Designing an antibody Fv against sulfur carrier protein ThiS

This site on ThiS from Bacteroidota mixes nonpolar side chains with lysines, aspartates, amides and exposed backbone across helices, loops and a short stretch of strand. A binder must cover the greasy parts while compensating the polar groups for the water they lose. All structures and outcomes here are computed predictions, plausible but untested by experiment.

Target sequence: MTIWVNQKEHLYDAPLTLVDLVKQLGKAKKTGIAIAVNNSVVPKNNWGNLMLNDQDKVTIITATQGG

Starting design: VH: EVQLVESGGGLVQPGGSLRLSCAASGFTFRYYDMNWVRQAPGKGLEWVGEIFRGTRPGTTHYAESVKGRFTISRDDSKNSLYLQMNSLKTEDTAVYYCARIATIRGDNYDRPVGMDPWGQGTTVTVSS VL: DIVMTQTPLSLSVTPGQPASISCKSSQSVDFDPDLIELNWVLQKPGQSPQRLIYEASNRASGVPDRFSGSGSGTDFTLKISRVEAEDVGVYYCMQRFDLNTFGQGTKLEIK

Predicted starting complex, target first:
Amino acid sequence: MTIWVNQKEHLYDAPLTLVDLVKQLGKAKKTGIAIAVNNSVVPKNNWGNLMLNDQDKVTIITATQGG
Amino acid sequence: EVQLVESGGGLVQPGGSLRLSCAASGFTFRYYDMNWVRQAPGKGLEWVGEIFRGTRPGTTHYAESVKGRFTISRDDSKNSLYLQMNSLKTEDTAVYYCARIATIRGDNYDRPVGMDPWGQGTTVTVSS
Amino acid sequence: DIVMTQTPLSLSVTPGQPASISCKSSQSVDFDPDLIELNWVLQKPGQSPQRLIYEASNRASGVPDRFSGSGSGTDFTLKISRVEAEDVGVYYCMQRFDLNTFGQGTKLEIK
């Protein structure tokens, strides 16, 4: 299946949870990130429960510290 | 029986190269993330790297100590995992294990539940 | 990288007595209360490592109920309620929250 991460195509075999994706992208320990799937924000405590589907759009936003 | 068997270890000089193989049987290899873990003589376990299922080429991550020198690959059609080791150093001397990330069925998806099985290991000795 | 620190590094235990091993991570290794990326591995003398505990507290198939794991966040414990001769070996905690990292190992011996 195809997952779009920040508008870039990634190919994965199903099943895939959002935690699985985050770990593959190396983002698991990052603080200050927000993730939306199909424009709906997904809280971190729900990443392990969200199954991704073909053509899902995942947006990862890193909060910037003021400066 | 779920089984992993490593091969390809041996004696090599510093600066040399070696390719390890891990043959999988008894499970559907392409559904699982795979890892390499090593153990230097008389020392503890050290993670080497991982390759995830479901991508082509498979997504990989490496321990800092081997990054740029080691490459993990998989061939799902051959149920095989590989470790290409280049620019070998004496500190790379170890037993090298392959390990599968086991899963159990969850409500909506299979859940990862640690490394199982492990192979028997293959010994790499880097010495002049 | 997430550092895993085990204490003690060596244990000598009379058969039938309890043993306890601590594992501390340099940062939290749980995504939520039901997804804790902390595992325990046992390597018996002359053998490959074997899975013991997953998700901090769940025994792998075939592991005796005298083994128990507990903890969350950064502090984890493996307990053996009554040590037997077959329990000798080296116990490792490892995290899979970000990359994979093993603790130093705790060698368990019978005295």

Binder residues carry H: for the heavy chain or L: for the light chain, and unprefixed residues belong to ThiS. Numbering is sequential along each chain. Each mutant is made from and compared with the baseline, the best design so far.

1. What does H:T55D/L:F31L/L:L35R do to the starting design? It is predicted to weaken binding. In the baseline, H:Thr55 in CDR-H2 rests against Tyr12, while in CDR-L1, L:Leu35 touches Val19 and L:Phe31 lies among Val19, Lys23, Ala28 and Trp47. Leucine may fill that patch less well than a ring, but the mutant cannot be placed reliably, and no single mutation can be blamed.

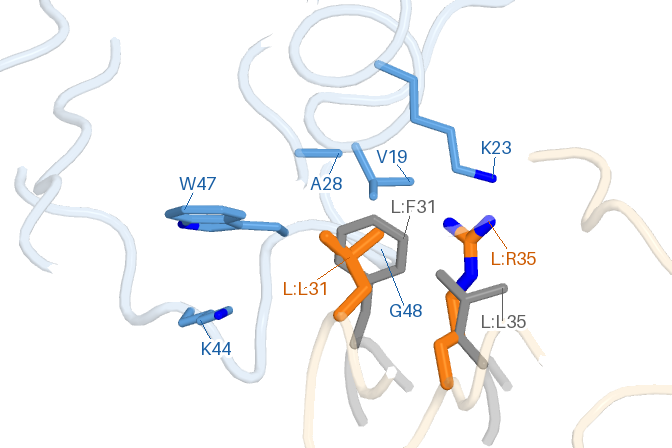
L:F31L/L:L35R near Val19, Lys23, Ala28 and Trp47, with old side chains in gray, new ones in orange and target residues in blue. Each close-up shows one of several predicted models, with close polar atoms joined by dashes; the description keeps to bonds found in a majority of the models.

2. How does H:F52Y/H:N108S/L:L35V fare? Weaker binding is predicted. H:Phe52 in CDR-H2 originally leans on Gln24, H:Asn108 in CDR-H3 grazes Met51, and L:Leu35 meets Val19. The added hydroxyl might crowd Gln24, or the shorter valine might fall short of Val19, though the model gives no dependable arrangement to check.

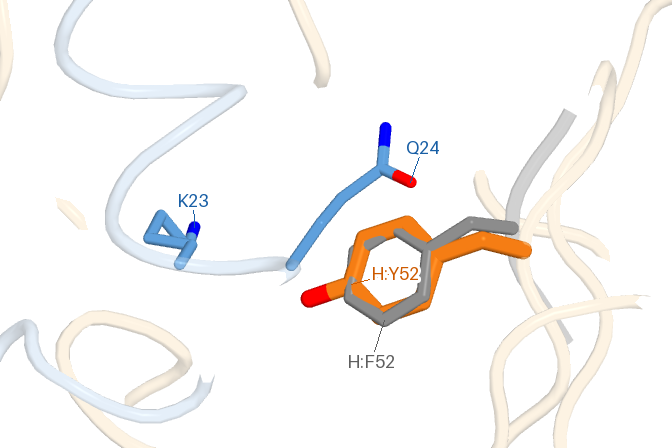
H:F52Y beside Lys23 and Gln24.

3. What follows from H:F52W/H:Y109W/L:D32R? These mutations are expected to weaken binding. They alter the ring against Gln24, the CDR-L1 aspartate against Asn45, and H:Tyr109 in CDR-H3, which covers Thr17 and Met51 and hydrogen-bonds to the Gly48 backbone. Every replacement is larger, so crowding is plausible, but the new geometry is uncertain.

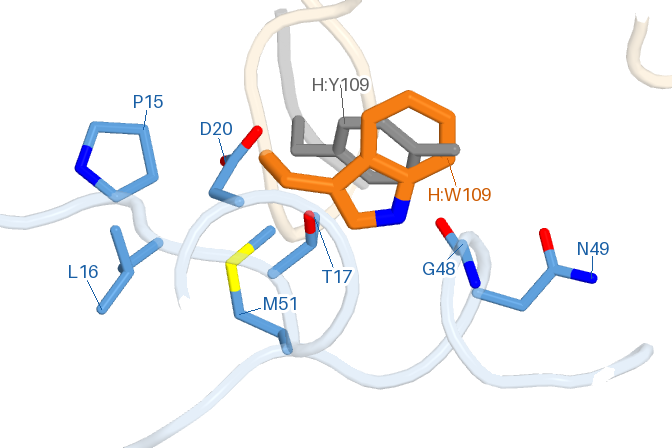
H:Y109W laid onto the baseline's pose, near Thr17, Asp20, Gly48 and Met51.

4. What about L:L35R alone? Predicted binding is about the same, and the baseline stays. Arginine's long hydrocarbon stem might replace leucine against Val19, although no trustworthy pose confirms this. The result suggests that the first mutant's loss involves its other mutations.

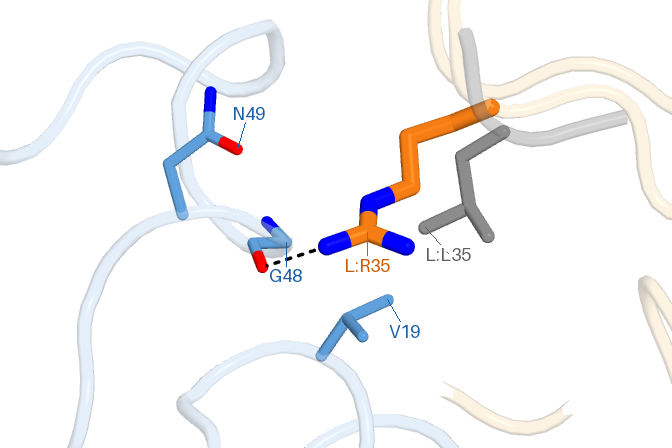
L:L35R with Val19, Gly48 and Asn49.

5. How does H:G54R/H:Y109L/L:D98Y compare? The model predicts that it weakens binding. In the baseline, H:Gly54 in CDR-H2 forms a backbone-to-backbone hydrogen bond with Asp13, and L:Asp98 in CDR-L3 forms a salt bridge with Lys29. The mutant gives up glycine's flexibility, that negative charge, and the ring and hydroxyl of H:Tyr109. Any of these could matter, and its placement is unresolved.

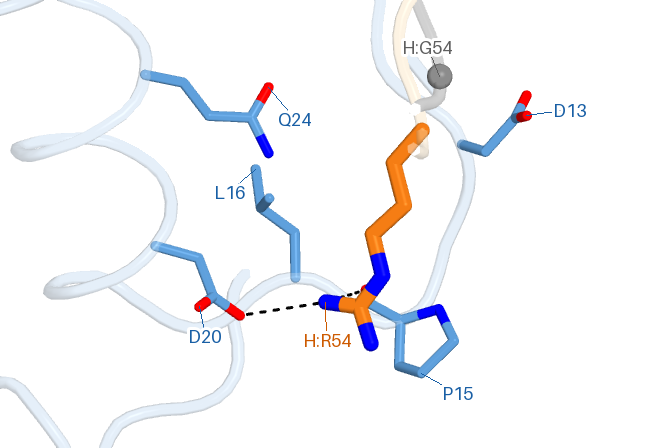
H:G54R near Asp13, Pro15, Asp20 and Gln24.

6. What is the effect of L:D32S? It is predicted to strengthen binding and joins the baseline. Serine touches Asn45 just as aspartate does, while elsewhere H:Tyr31 gains contact with Ala14 and Pro15, and H:Arg53 with Ala14. A small neutral side chain may cost less to strip of water than a carboxylate, and may let the Fv settle differently.

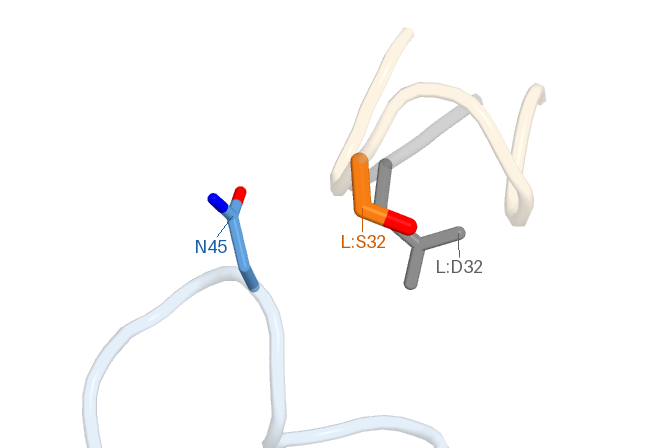
L:D32S next to Asn45.

7. What happens with H:Y109T? Computed binding hardly changes, so tyrosine stays. In this baseline it covers Thr17, Asn49 and Met51 and hydrogen-bonds to Asn49, whereas threonine reaches only Met51. A close approach between the negative charges of H:Asp76 and Asp13 also disappears, which may offset the lost packing.

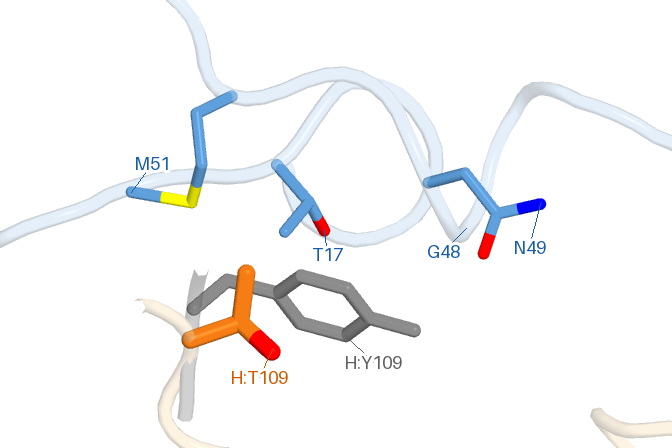
H:Y109T among Thr17, Gly48, Asn49 and Met51.

8. Where does H:R53Y/H:V113I/L:L35R stand? It is predicted to weaken binding greatly. H:Arg53 in CDR-H2 touches Ala14, hydrogen-bonds to the Pro15 backbone and pairs with Asp20, while H:Val113 in CDR-H3 has no lasting target contact. Since L:L35R alone is neutral in the starting design, losing H:Arg53 is the likeliest cause, but the mutant has no credible pose to test that.

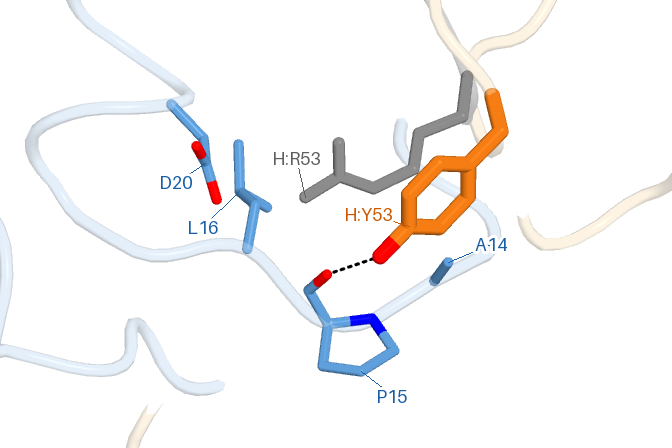
H:R53Y with Ala14, Pro15, Leu16 and Asp20.

9. What does H:T55S do? Stronger binding is predicted, making this the new baseline. Serine keeps the contact with Tyr12, and H:Thr59 now reaches Gln24, while H:Tyr31 leaves Ala14 and Pro15 and H:Phe52 loses a contact with Lys23. Dropping a methyl group may let CDR-H2 shift, but these exchanges do not clearly explain the gain.

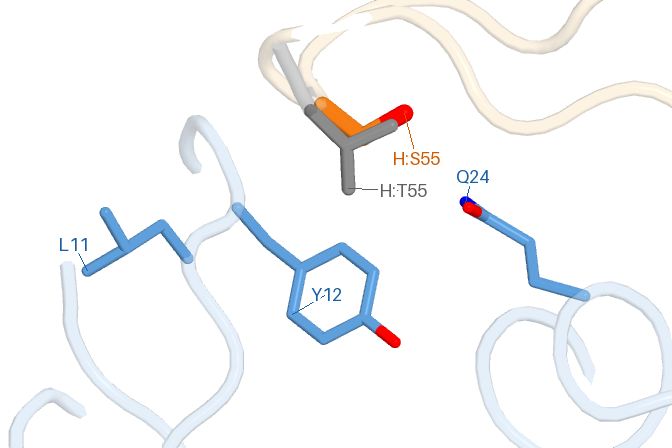
H:T55S near Leu11, Tyr12 and Gln24.

10. How does the design respond to L:F97D? This CDR-L3 mutation is predicted to weaken binding. Phenylalanine lies against Ala28, Lys29 and Lys44, and aspartate trades that packing for a salt bridge to Lys29. That lysine also gains L:Asp30 and L:Ser28 as partners but loses its bridge to L:Asp98, while L:Ser32 leaves Asn45 and L:Leu35 leaves Val19. The new charge pairs apparently cannot repay the lost packing.

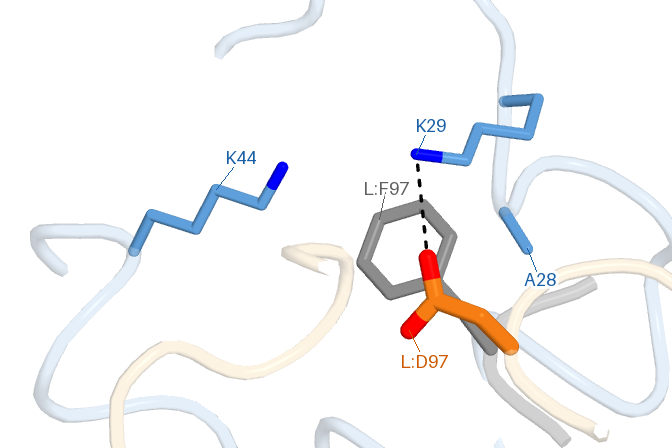
L:F97D beside Ala28, Lys29 and Lys44.

11. What comes of L:D30K? It leaves predicted binding essentially unchanged and is not kept. Either side chain only brushes Lys44, so this CDR-L1 position is probably too peripheral for a charge reversal to matter.

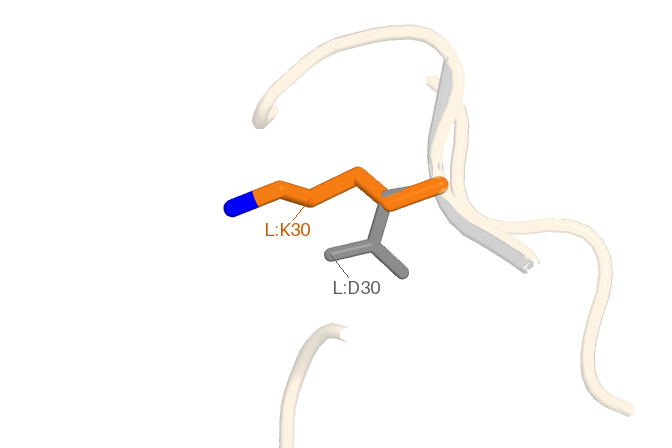
L:D30K, with no target residue close enough to be drawn.

12. What does H:F52S/H:N108V/L:E37D bring? Binding is expected to be much weaker. In the baseline, H:Phe52 covers Gln24, H:Asn108 skims Asn49 and Met51, and L:Glu37 in CDR-L1 forms a salt bridge with Lys23. Removing the ring and shortening the acid could each break a contact, but the modelled complex is too uncertain to say which matters.

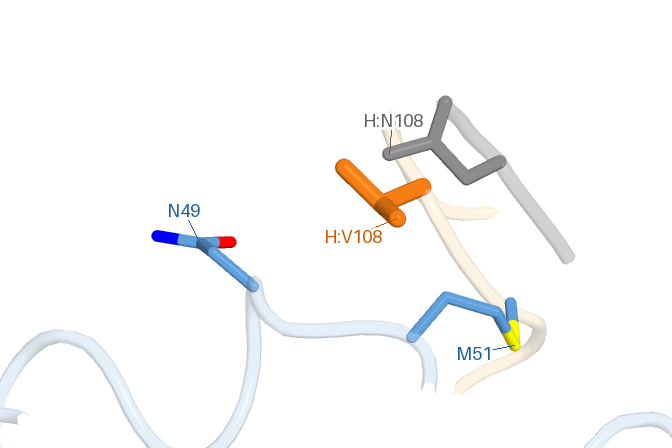
H:N108V near Asn49 and Met51.

13. How does H:S55T/L:L35R/L:F97Y perform? The combination is predicted to strengthen binding and becomes the baseline. The restored H:Thr55 still meets Tyr12. L:Arg35 keeps leucine's contact with Val19 and adds a salt bridge to Asp20, despite lying near the positive Lys23. L:Tyr97 gives up packing on Lys29 but stays against Ala28 and Lys44, adding hydrogen bonds to Lys44 and the Ala28 backbone. H:Tyr109 also gains packing and a hydrogen bond with Asp20. Adding polar bonds while retaining most packing probably explains the gain, though no mutation can be credited individually.

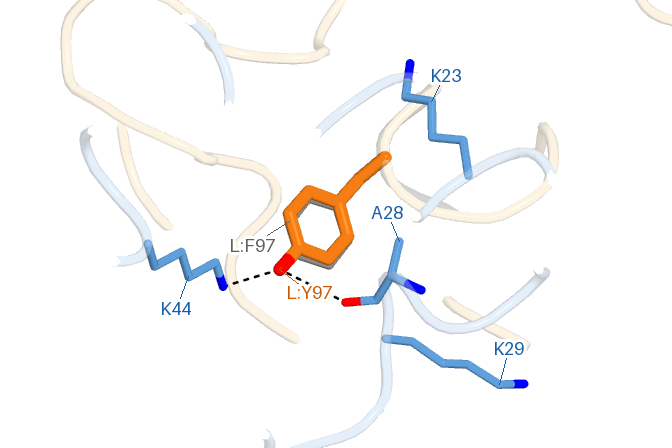
L:F97Y with Lys23, Ala28, Lys29 and Lys44.

14. What results from H:R53L? A large loss of binding strength is predicted, and the baseline stands. Here H:Arg53 makes only glancing contact with Pro15 and Gln24, and the mutant cannot be positioned with confidence, so the contacts do not explain the drop. Arginine may support the loop's shape or attract nearby target acids from a distance.

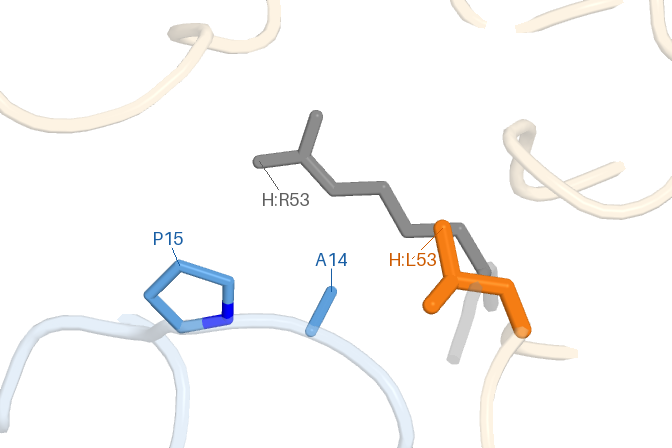
H:R53L beside Ala14 and Pro15.

15. How does H:F52H turn out? It is predicted to weaken binding sharply and is not kept. Phenylalanine lies against Gln24, and histidine's smaller, more polar ring may cover it poorly, though the mutant's pose is unreliable. This fits the losses in the mutants carrying tyrosine, tryptophan or serine here alongside other mutations.

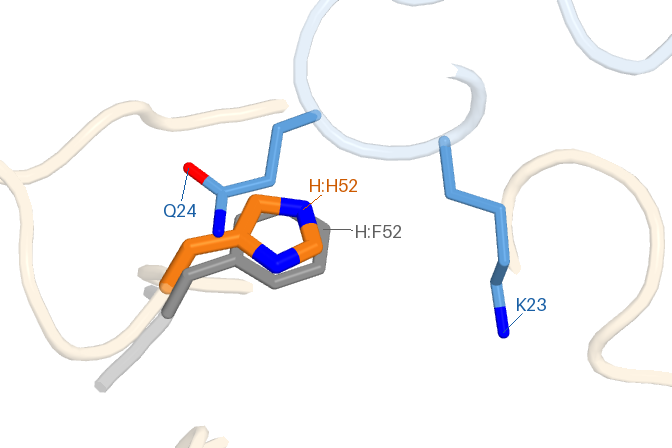
H:F52H next to Lys23 and Gln24.

The best design overall is mutant 13, which differs from the start by L:D32S/L:L35R/L:F97Y. It is predicted to bind far more strongly than the start, and its interface is modelled with confidence.

Final design: VH: EVQLVESGGGLVQPGGSLRLSCAASGFTFRYYDMNWVRQAPGKGLEWVGEIFRGTRPGTTHYAESVKGRFTISRDDSKNSLYLQMNSLKTEDTAVYYCARIATIRGDNYDRPVGMDPWGQGTTVTVSS VL: DIVMTQTPLSLSVTPGQPASISCKSSQSVDFSPDRIELNWVLQKPGQSPQRLIYEASNRASGVPDRFSGSGSGTDFTLKISRVEAEDVGVYYCMQRYDLNTFGQGTKLEIK

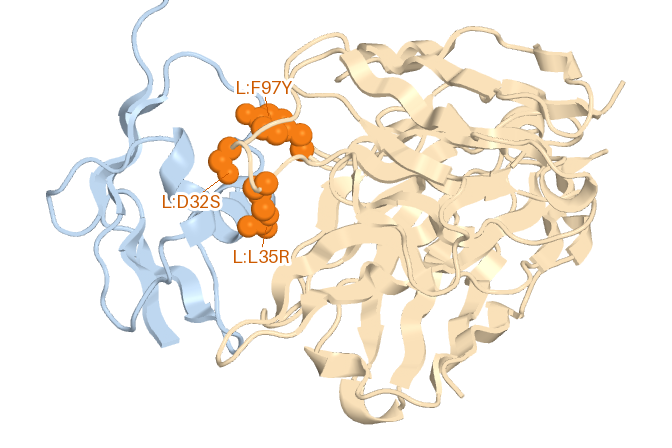
The whole final complex, with ThiS in pale blue, the binder in pale orange and side chains that differ from the start as orange spheres.

Against this target, the predictions favor side chains that combine packing with polar bonds. In the light chain, that means L:Tyr97 at Ala28 and Lys44 together with L:Arg35 across Val19 and Asp20, plus a small neutral L:Ser32 beside Asn45. The ring of L:Phe31 on the Val19 and Trp47 patch, L:Glu37 at Lys23 and L:Asp98 at Lys29 look worth keeping, though each is varied only in combination.

In the heavy chain, the predictions favor H:Phe52 against Gln24 and arginine at H:53, with H:Gly54 bonding to the Asp13 backbone and serine or threonine at H:55 against Tyr12. The unvaried framework residue H:His61 also holds Gln24. Position L:30 tolerates lysine, and H:109 tolerates threonine in an earlier baseline. The changes to avoid are replacing H:Phe52, exchanging H:Arg53 for a hydrophobic residue, and trading the ring at L:97 for an acid merely because lysines lie nearby.